An arginine projecting from a helix was the most distinctive residue of this site, offering a positive tip for acidic partners and a long stem for nonpolar ones. It belonged to a nucleotidyltransferase domain-containing protein from Phycisphaerales, and the binder was an antibody Fv. All structures and effects below came from prediction, and real binding may differ.

Target sequence: MPADAPSSESIAAFCKRWGIRELWLFGSLARGDSTPGSDADVLAIFEPDATTSTWDWPEMTDELAAIFGRPVDLLSAGVLRNPFRRESIMASRRVLYAA

Starting design: VH: EVKLHQSGAELVNPGASVKISCKAPGYTYNNYIMEWVKQRPGHGLEWIGEIFVAVGVTNYNEKFKDKATFTADTSSNTAYMQLSSLTSDDSAVYYCAKDQMLYWGQGTTVTVSS VL: DIELTQSPSSMYASLGERVTITCKASQDSSSYFNWFQQKPGKSPKTLIYHTSNLMDGVPSRFSGSGSGQDYSLIISSLEFEDMGIYYCLQDDDDTLTFGGGTKLELK

Co-folded model of the target and the binder:
């Protein structure tokens, strides 16, 4: 099992633990043009009843970094409010988990 | 100029529901986010939540997640907000606003009578 | 969890005066701020987006600035039509939070 490819089991367990409905990979890793120094760009869409807060963000980010084997830039769905960021994310996204 | 058109004023009984529509221009692509905002007299502006229309992803202010429900119909360029279990605290003007609130609807007044 | 403090809550100013309205975020400096004007009986109108960018058709006497926790809307020379209520909005890429508003009245 490649160390640089996250397992679907680890991703699913992570999402269930944190109440995440969908987890998207985007950016250079999703496009396949990353370098060894590239962060994983990840967007989380939470279940309506999730209780996750800003206090949980560092722990979630660290868990994902361990799963990906690289630094993670973990974003919330609010970044889609910017139309240019939204267009870029939608063009490259890969759905890693969907409940 | 982007012009959002909201449905008309509502006078409703306590405990009822109301559904407010917000229509974007016919040339509007469905890749946008519609925001919903509440304004009570003397209370300023409150963010209710949003819907990313193309994929139906919703995000609610915690205060409103048991009050508001968002839907959209991409074929008609119309977003909807349903408010349920209405009380006098829900009497307000409700706005839709598109894409980081750059463009605003004209507002819909909801009055909950006794 | 983000609190946004808008100051002042109301003010009087004279024509031609420089007016400054501020918003202070309780935390997190990685945010976008928008500014809105609302006149009586009308919907809000966006003046400034992404902290400092003027919307098309907004007079150049309006400007926005800020970073970190502190953001400002400036009217360089107050005009008759600038009367109304001004709101800031913080977009922290998670939630949207409005300031409490500033009622601007002419002397």
């Amino acid at each position: 099992m490649p160390a640089d490819a996250p397992s679907s089991e680890s991703i699913a367990a992570f999402c269930k633990r944190w109440g995440i409905r969908e987890l998207w990979l985007f950016g250079s890793l999703a496009r396949g043009d990353s370098t060894p120094g590239s962060d994983a760009d990840v967007l989380a869409i939470f279940e309506p009843d999730a209780t996750t807060s800003t206090w949980d963000w560092p722990e979630m980010t660290d868990e994902l970094a361990a799963i990906f084997g690289r630094p993670v830039d973990l974003l919330s769905a609010g970044v889609l409010r910017n139309p240019f960021r939204r267009e870029s994310i939608m063009a490259s996204r890969r759905v890693l988990y969907a409940a | 100029e982007v012009k959002l058109h909201q449905s008309g004023a509502e006078l409703v009984n306590p405990g009822a529901s109301v559904k407010i529509s917000c229509k974007a221009p016919g040339y509007t692509y469905n890749n946008y986010i519609m925001e919903w905002v509440k304004q009570r007299p003397g209370h300023g502006l409150e963010w209710i939540g949003e819907i990313f229309v193309a994929v139906g992803v919703t995000n609610y202010n915690e205060k409103f997640k048991d009050k508001a429900t968002f839907t959209a119909d991409t074929s008609s360029n119309t977003a909807y907000m349903q408010l349920s279990s209405l009380t006098s605290d829900d009497s307000a003007v409700y706005y839709c606003a598109k894409d980081q609130m750059l463009y605003w609807g004209q507002g819909t007044t909801v009055t909950v009578s006794s | 969890d983000i609190e946004l403090t808008q100051s002042p809550s109301s003010m009087y100013a004279s024509l031609g005066e420089r007016v400054t309205i501020t918003c202070k975020a309780s935390q997190d400096s990685s945010s976008y701020f928008n500014w809105f004007q609302q006149k009586p009986g009308k919907s809000p109108k966006t003046l400034i987006y992404h902290t400092s960018n003027l919307m098309d058709g907004v007079p150049s006497r309006f400007s926005g600035s800020g970073s970190g926790q502190d953001y400002s809307l400036i009217i360089s020379s107050l005009e008759f039509e600038d009367m109304g209520i001004y709101y800031c909005l913080q977009d922290d890429d998670d939630t949207l939070t409005f300031g409490g508003g500033t009622k601007l009245e002419l002397k």

Numbering ran sequentially along each chain, without an antibody scheme. The arginine, target Arg81, lay against heavy-chain Ile33, Glu50 and Gln100 and light-chain Leu96, with salt bridges to heavy-chain Glu50 and light-chain Asp91. The starting design served as the first running best.

In the first round, heavy-chain Tyr32Lys + light-chain Asp91Glu made predicted binding much weaker. No reliable pose emerged, so new contacts could not be read. Glutamate may have overshot the salt bridge to target Arg81, or lysine may have been repelled by target Arg86, which the tyrosine had grazed.

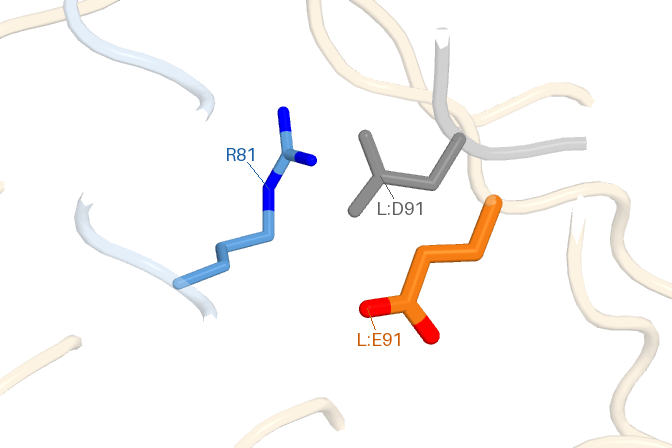
Light-chain Asp91Glu beside target Arg81, with the old side chain gray, the new one orange and the target blue. In every panel, a dashed line is a polar contact in that particular model; the discussion ignores those that don't recur across predictions.

Heavy-chain Gln100Phe underperformed in silico and left the pose uncertain. Glutamine, in CDR-H3, had rested against target Arg81, and a rigid ring perhaps fitted that space less well than a flexible polar chain.

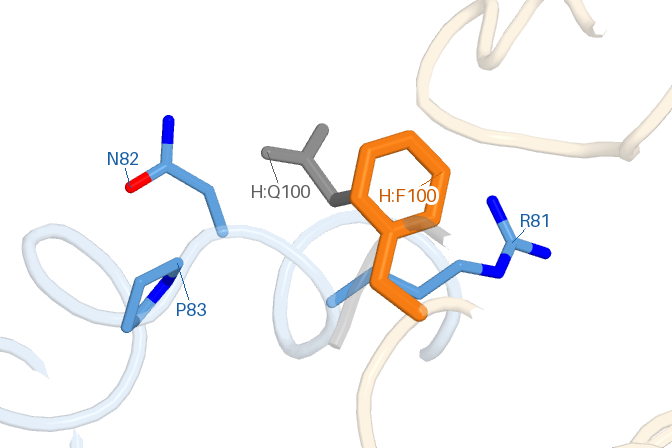
Heavy-chain Gln100Phe near target Arg81, Asn82 and Pro83.

Heavy-chain Ile33Arg + Glu50Thr + light-chain Leu96Val was computed to be highly unfavorable, with no dependable pose. All three original residues had touched target Arg81. Adding a positive charge while removing an acid plausibly made its surroundings inhospitable, although no substitution was isolated.

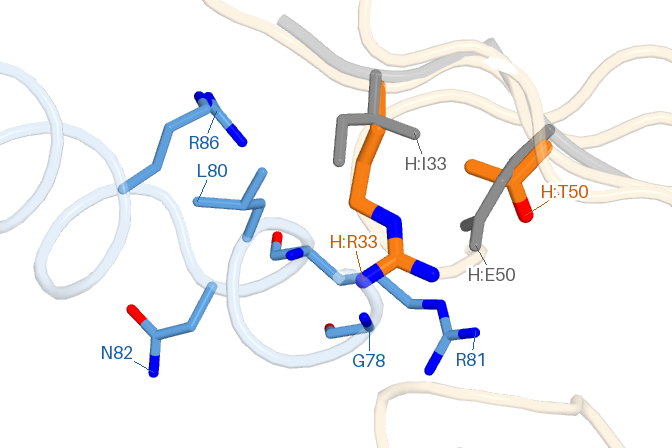
Heavy-chain Ile33Arg + Glu50Thr, overlaid on the earlier pose, near target Leu80, Arg81 and Arg86.

Heavy-chain Phe52Leu was predicted to be harmless, without displacing the running best. In CDR-H2, phenylalanine had contacted target Leu80, whereas leucine met Arg86 and Met90. Heavy-chain Val57 also reached target Trp24, and heavy-chain Tyr60 reached target Pro48. One set of nonpolar contacts apparently replaced another.

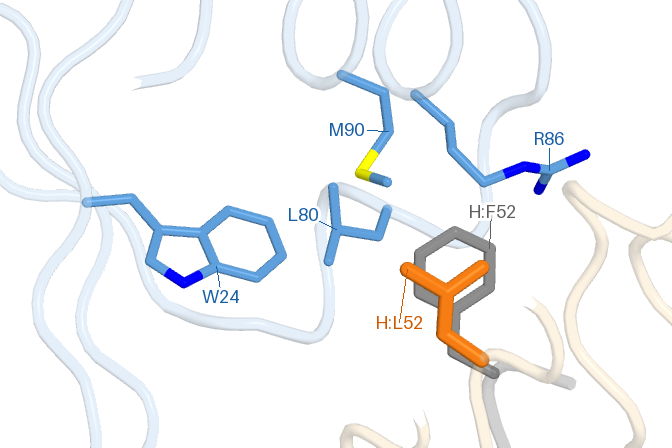
Heavy-chain Phe52Leu among target Trp24, Leu80, Arg86 and Met90.

With heavy-chain Glu50Lys + Asn59Gly + light-chain Tyr32Trp, the design was far less likely to bind, by the model, and had no settled pose. The asparagine and tyrosine had only brushed target Arg81 and Arg85, respectively. Reversing the charge of Arg81's salt-bridge partner was the likeliest cause, though unproven.

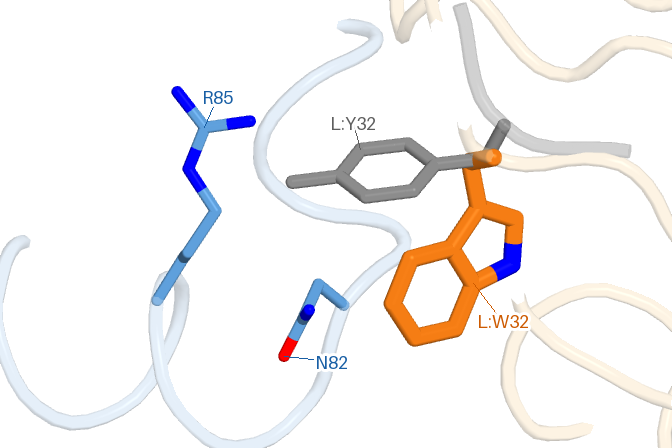
Light-chain Tyr32Trp, overlaid on the earlier pose, near target Asn82 and Arg85.

Heavy-chain Ile33Trp + Phe52Ile badly underperformed in silico. The original residues had lain against target Arg81 and Leu80, and the variant could not be placed confidently. Tryptophan may have crowded the arginine, or isoleucine's branching near the backbone may have fitted poorly where leucine was tolerated.

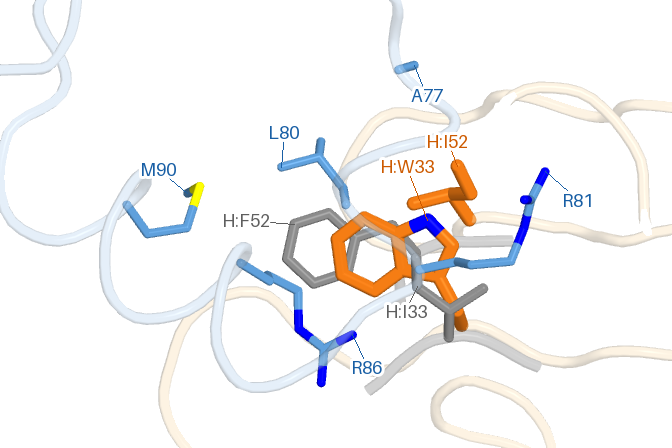
Heavy-chain Ile33Trp + Phe52Ile near target Leu80, Arg81 and Arg86.

Predicted binding fell sharply with heavy-chain Glu35Ala + light-chain Asp91Leu, and no trustworthy pose remained. The aspartate had paired with target Arg81, and the glutamate had sat at its fringe. Removing both acids probably left the enclosed positive charge poorly compensated.

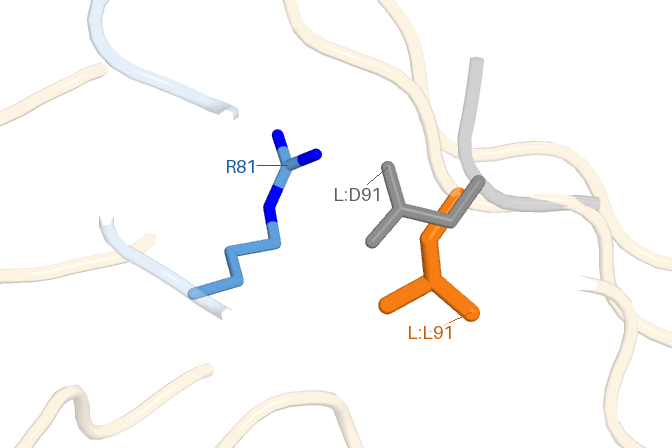
Light-chain Asp91Leu, overlaid on the earlier pose, beside target Arg81.

Heavy-chain Phe52Glu was predicted to be very harmful, leaving no convincing pose. Despite the nearby arginines, an acid did not suit this spot. The likely reason was the cost of stripping water from a carboxylate where phenylalanine had covered target Leu80.

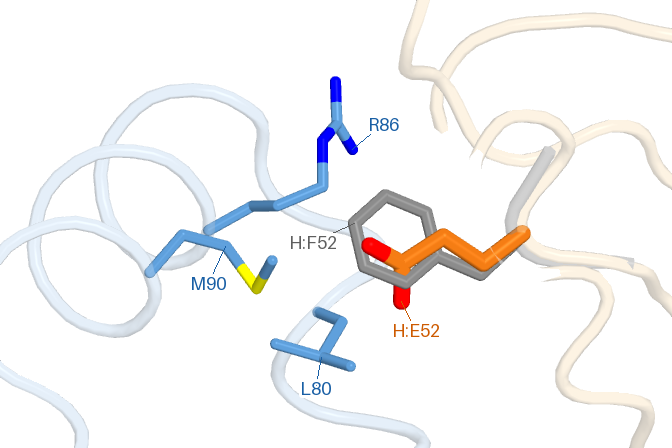
Heavy-chain Phe52Glu, overlaid on the earlier pose, near target Leu80, Arg86 and Met90.

Heavy-chain Asn31Phe + light-chain Asp93Thr + Thr95Ser was computed to be strongly unfavorable, again without a reliable pose. Asparagine had hydrogen-bonded to target Arg86, and aspartate had engaged target Ser76 and Val79 while forming a salt bridge with Arg85. Either loss could have mattered, whereas the original threonine had scarcely met target Arg81.

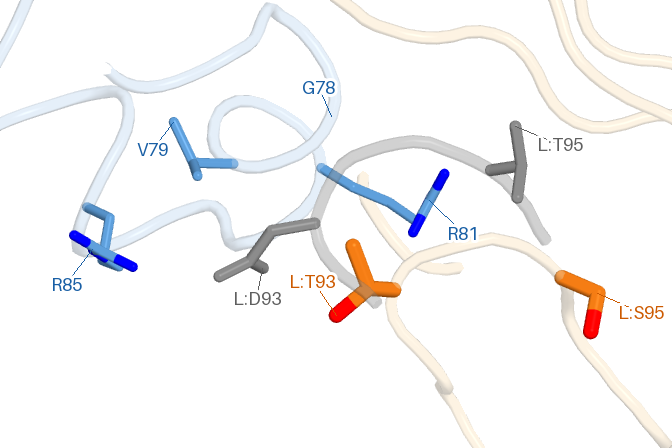
Light-chain Asp93Thr + Thr95Ser near target Val79, Arg81 and Arg85.

Heavy-chain Glu50Tyr left predicted binding about the same and was not kept. Tyrosine gave up the salt bridge but still lay against target Arg81, while heavy-chain Asp99 gained contact with target Pro83. This acid therefore seemed replaceable, perhaps because an aromatic ring can also accommodate a positive group.

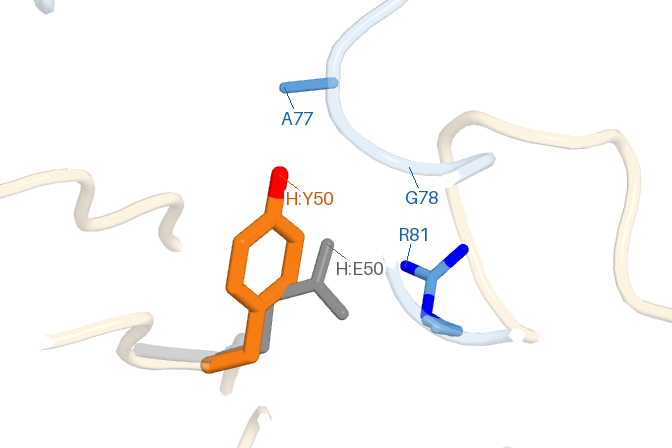
Heavy-chain Glu50Tyr near target Ala77, Gly78 and Arg81.

Heavy-chain Glu50Asn + Val55Phe + light-chain Leu96Phe made binding much less likely, by the model, and the pose was unresolved. Glutamate and leucine had flanked target Arg81, while valine had skimmed target Met90 and Arg93. Asparagine offered neither charge nor ring, and either phenylalanine might have been too bulky.

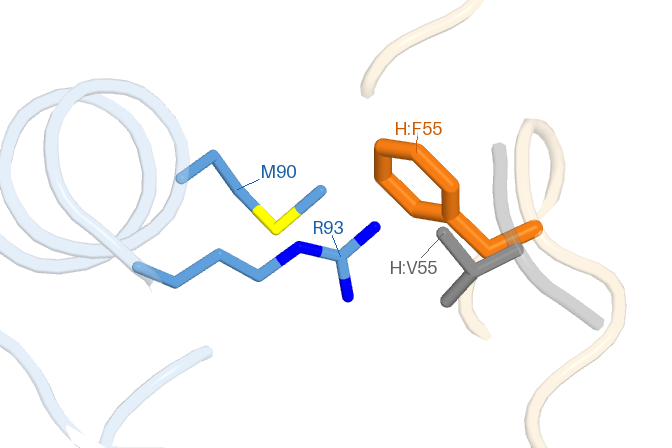
Heavy-chain Val55Phe, overlaid on the earlier pose, near target Met90 and Arg93.

Heavy-chain Val55Leu gave stronger predicted binding and became the running best. Valine had hardly reached the target, but the longer leucine settled against Trp24 and Met90, suggesting that it filled a hydrophobic patch. Light-chain Tyr32 also gained a hydrogen bond to target Asn82, and light-chain Asp93 paired backbones with target Val79.

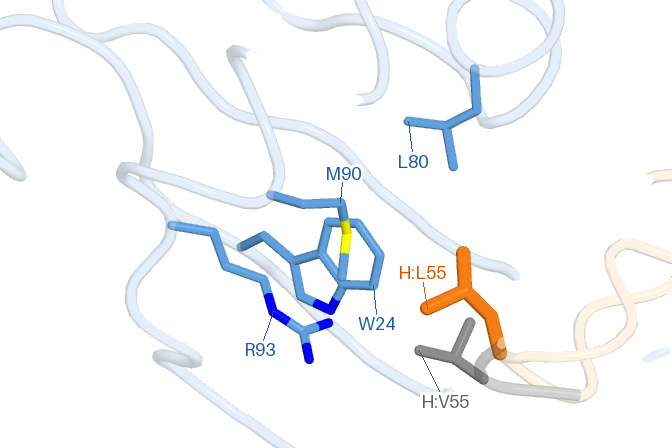
Heavy-chain Val55Leu among target Trp24, Leu80, Met90 and Arg93.

Heavy-chain Leu55Val + light-chain Asp93Gly underperformed the new running best in silico. Valine kept target Trp24 but lost Met90, and glycine surrendered the hydrogen bonds to target Ser76 and Val79 and the salt bridge to Arg85. Added heavy-chain contacts with target Arg86 did not appear to compensate. Undoing the previous gain probably contributed, leaving the glycine's share unclear.

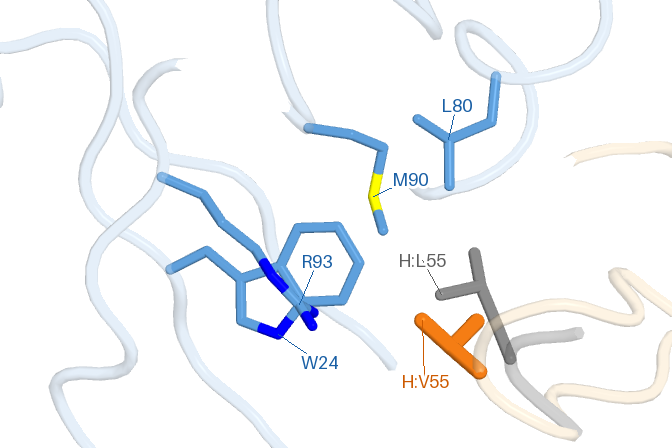
Heavy-chain Leu55Val among target Trp24, Leu80, Met90 and Arg93.

Heavy-chain Ile33Val + Gly56His was predicted to be helpful, and both substitutions were carried forward. Valine still touched target Arg81, and histidine, like glycine, only grazed target Arg21. Heavy-chain Glu35 now formed a salt bridge with Arg81, and heavy-chain Leu55 made a backbone hydrogen bond with Arg21 while losing target Met90. The smaller valine may have let the arginine approach the acid, but neither substitution was tested alone.

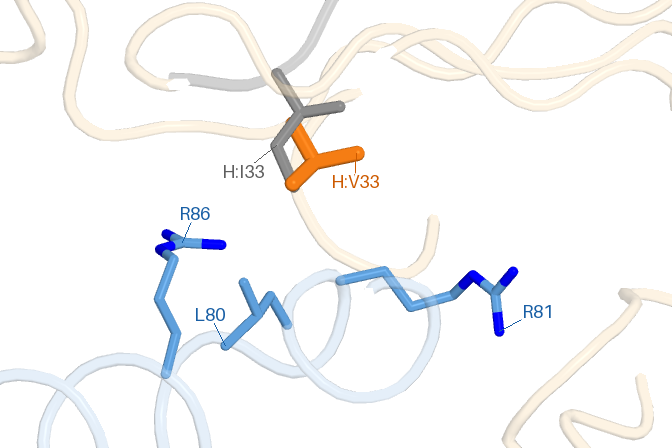
Heavy-chain Ile33Val near target Leu80, Arg81 and Arg86.

Heavy-chain Tyr32Ala was computed to be neutral, so the running best stood. Both residues made only glancing contact with target Arg86, suggesting that the ring contributed little. Light-chain Asp93 added a backbone hydrogen bond with target Arg81, without evident benefit.

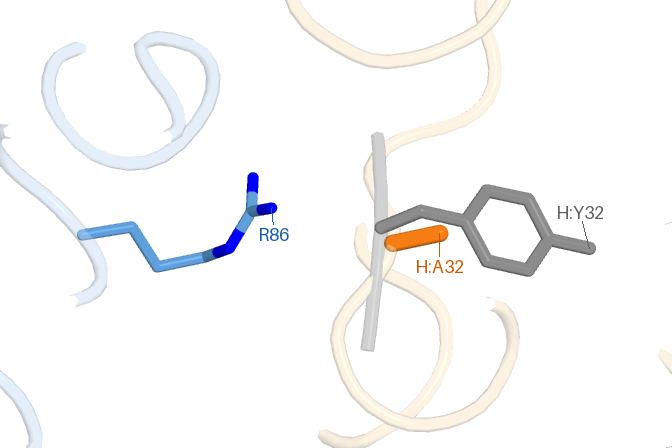
Heavy-chain Tyr32Ala beside target Arg86.

Heavy-chain Phe52Leu + Val57Ile + light-chain Met55Ala outperformed the running best in silico and replaced it. Leucine contacted target Leu80 and Arg86, where phenylalanine had by then met Ala77, Leu80 and Arg81. Isoleucine turned valine's marginal contact into packing against target Trp24 and Ile45, while light-chain position 55 had no lasting contact either way. Heavy-chain Leu55 regained target Met90 and heavy-chain Lys65 hydrogen-bonded to the backbone of target Ala50, but heavy-chain Asp99 lost its salt bridge to target Arg86. Fuller hydrophobic coverage was a plausible explanation, though no single substitution could be credited.

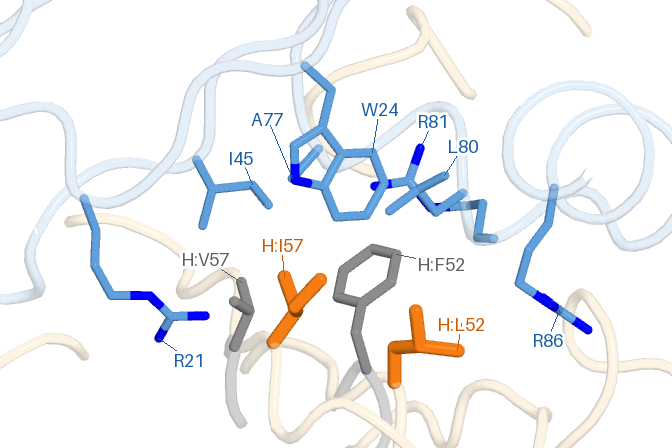
Heavy-chain Val57Ile + Phe52Leu near target Trp24, Ile45, Leu80 and Arg86.

This design was the best overall, carrying heavy-chain Ile33Val + Phe52Leu + Val55Leu + Gly56His + Val57Ile and light-chain Met55Ala. Its predicted binding was much stronger than at the start, with moderate confidence in the interface.

Final design: VH: EVKLHQSGAELVNPGASVKISCKAPGYTYNNYVMEWVKQRPGHGLEWIGEILVALHITNYNEKFKDKATFTADTSSNTAYMQLSSLTSDDSAVYYCAKDQMLYWGQGTTVTVSS VL: DIELTQSPSSMYASLGERVTITCKASQDSSSYFNWFQQKPGKSPKTLIYHTSNLADGVPSRFSGSGSGQDYSLIISSLEFEDMGIYYCLQDDDDTLTFGGGTKLELK

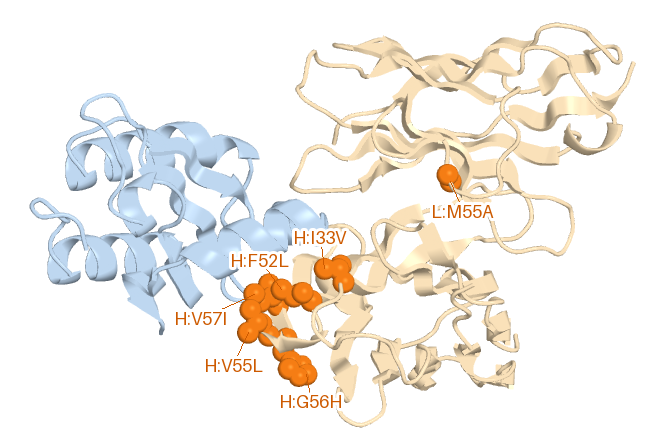
The final complex, with the target pale blue, the binder pale orange and the side chains that differ from the start as orange spheres.

The predictions favored enclosing target Arg81 with acids at heavy-chain 35 and light-chain 91, glutamate or tyrosine at heavy-chain 50, and modest side chains such as heavy-chain Val33 and Gln100 and light-chain Leu96. The best design also kept light-chain Asp93 against target Arg85 and heavy-chain Asn31 against target Arg86. On the hydrophobic surface of target Trp24, Ile45, Leu80 and Met90, the predictions favored leucine or phenylalanine at heavy-chain 52, leucine at 55 and, less certainly, isoleucine at 57. They argued against glutamate at heavy-chain 52 and phenylalanine at heavy-chain 100 and, on evidence from combined substitutions only, against adding positive charge near Arg81 or stripping away its acids without a suitable replacement.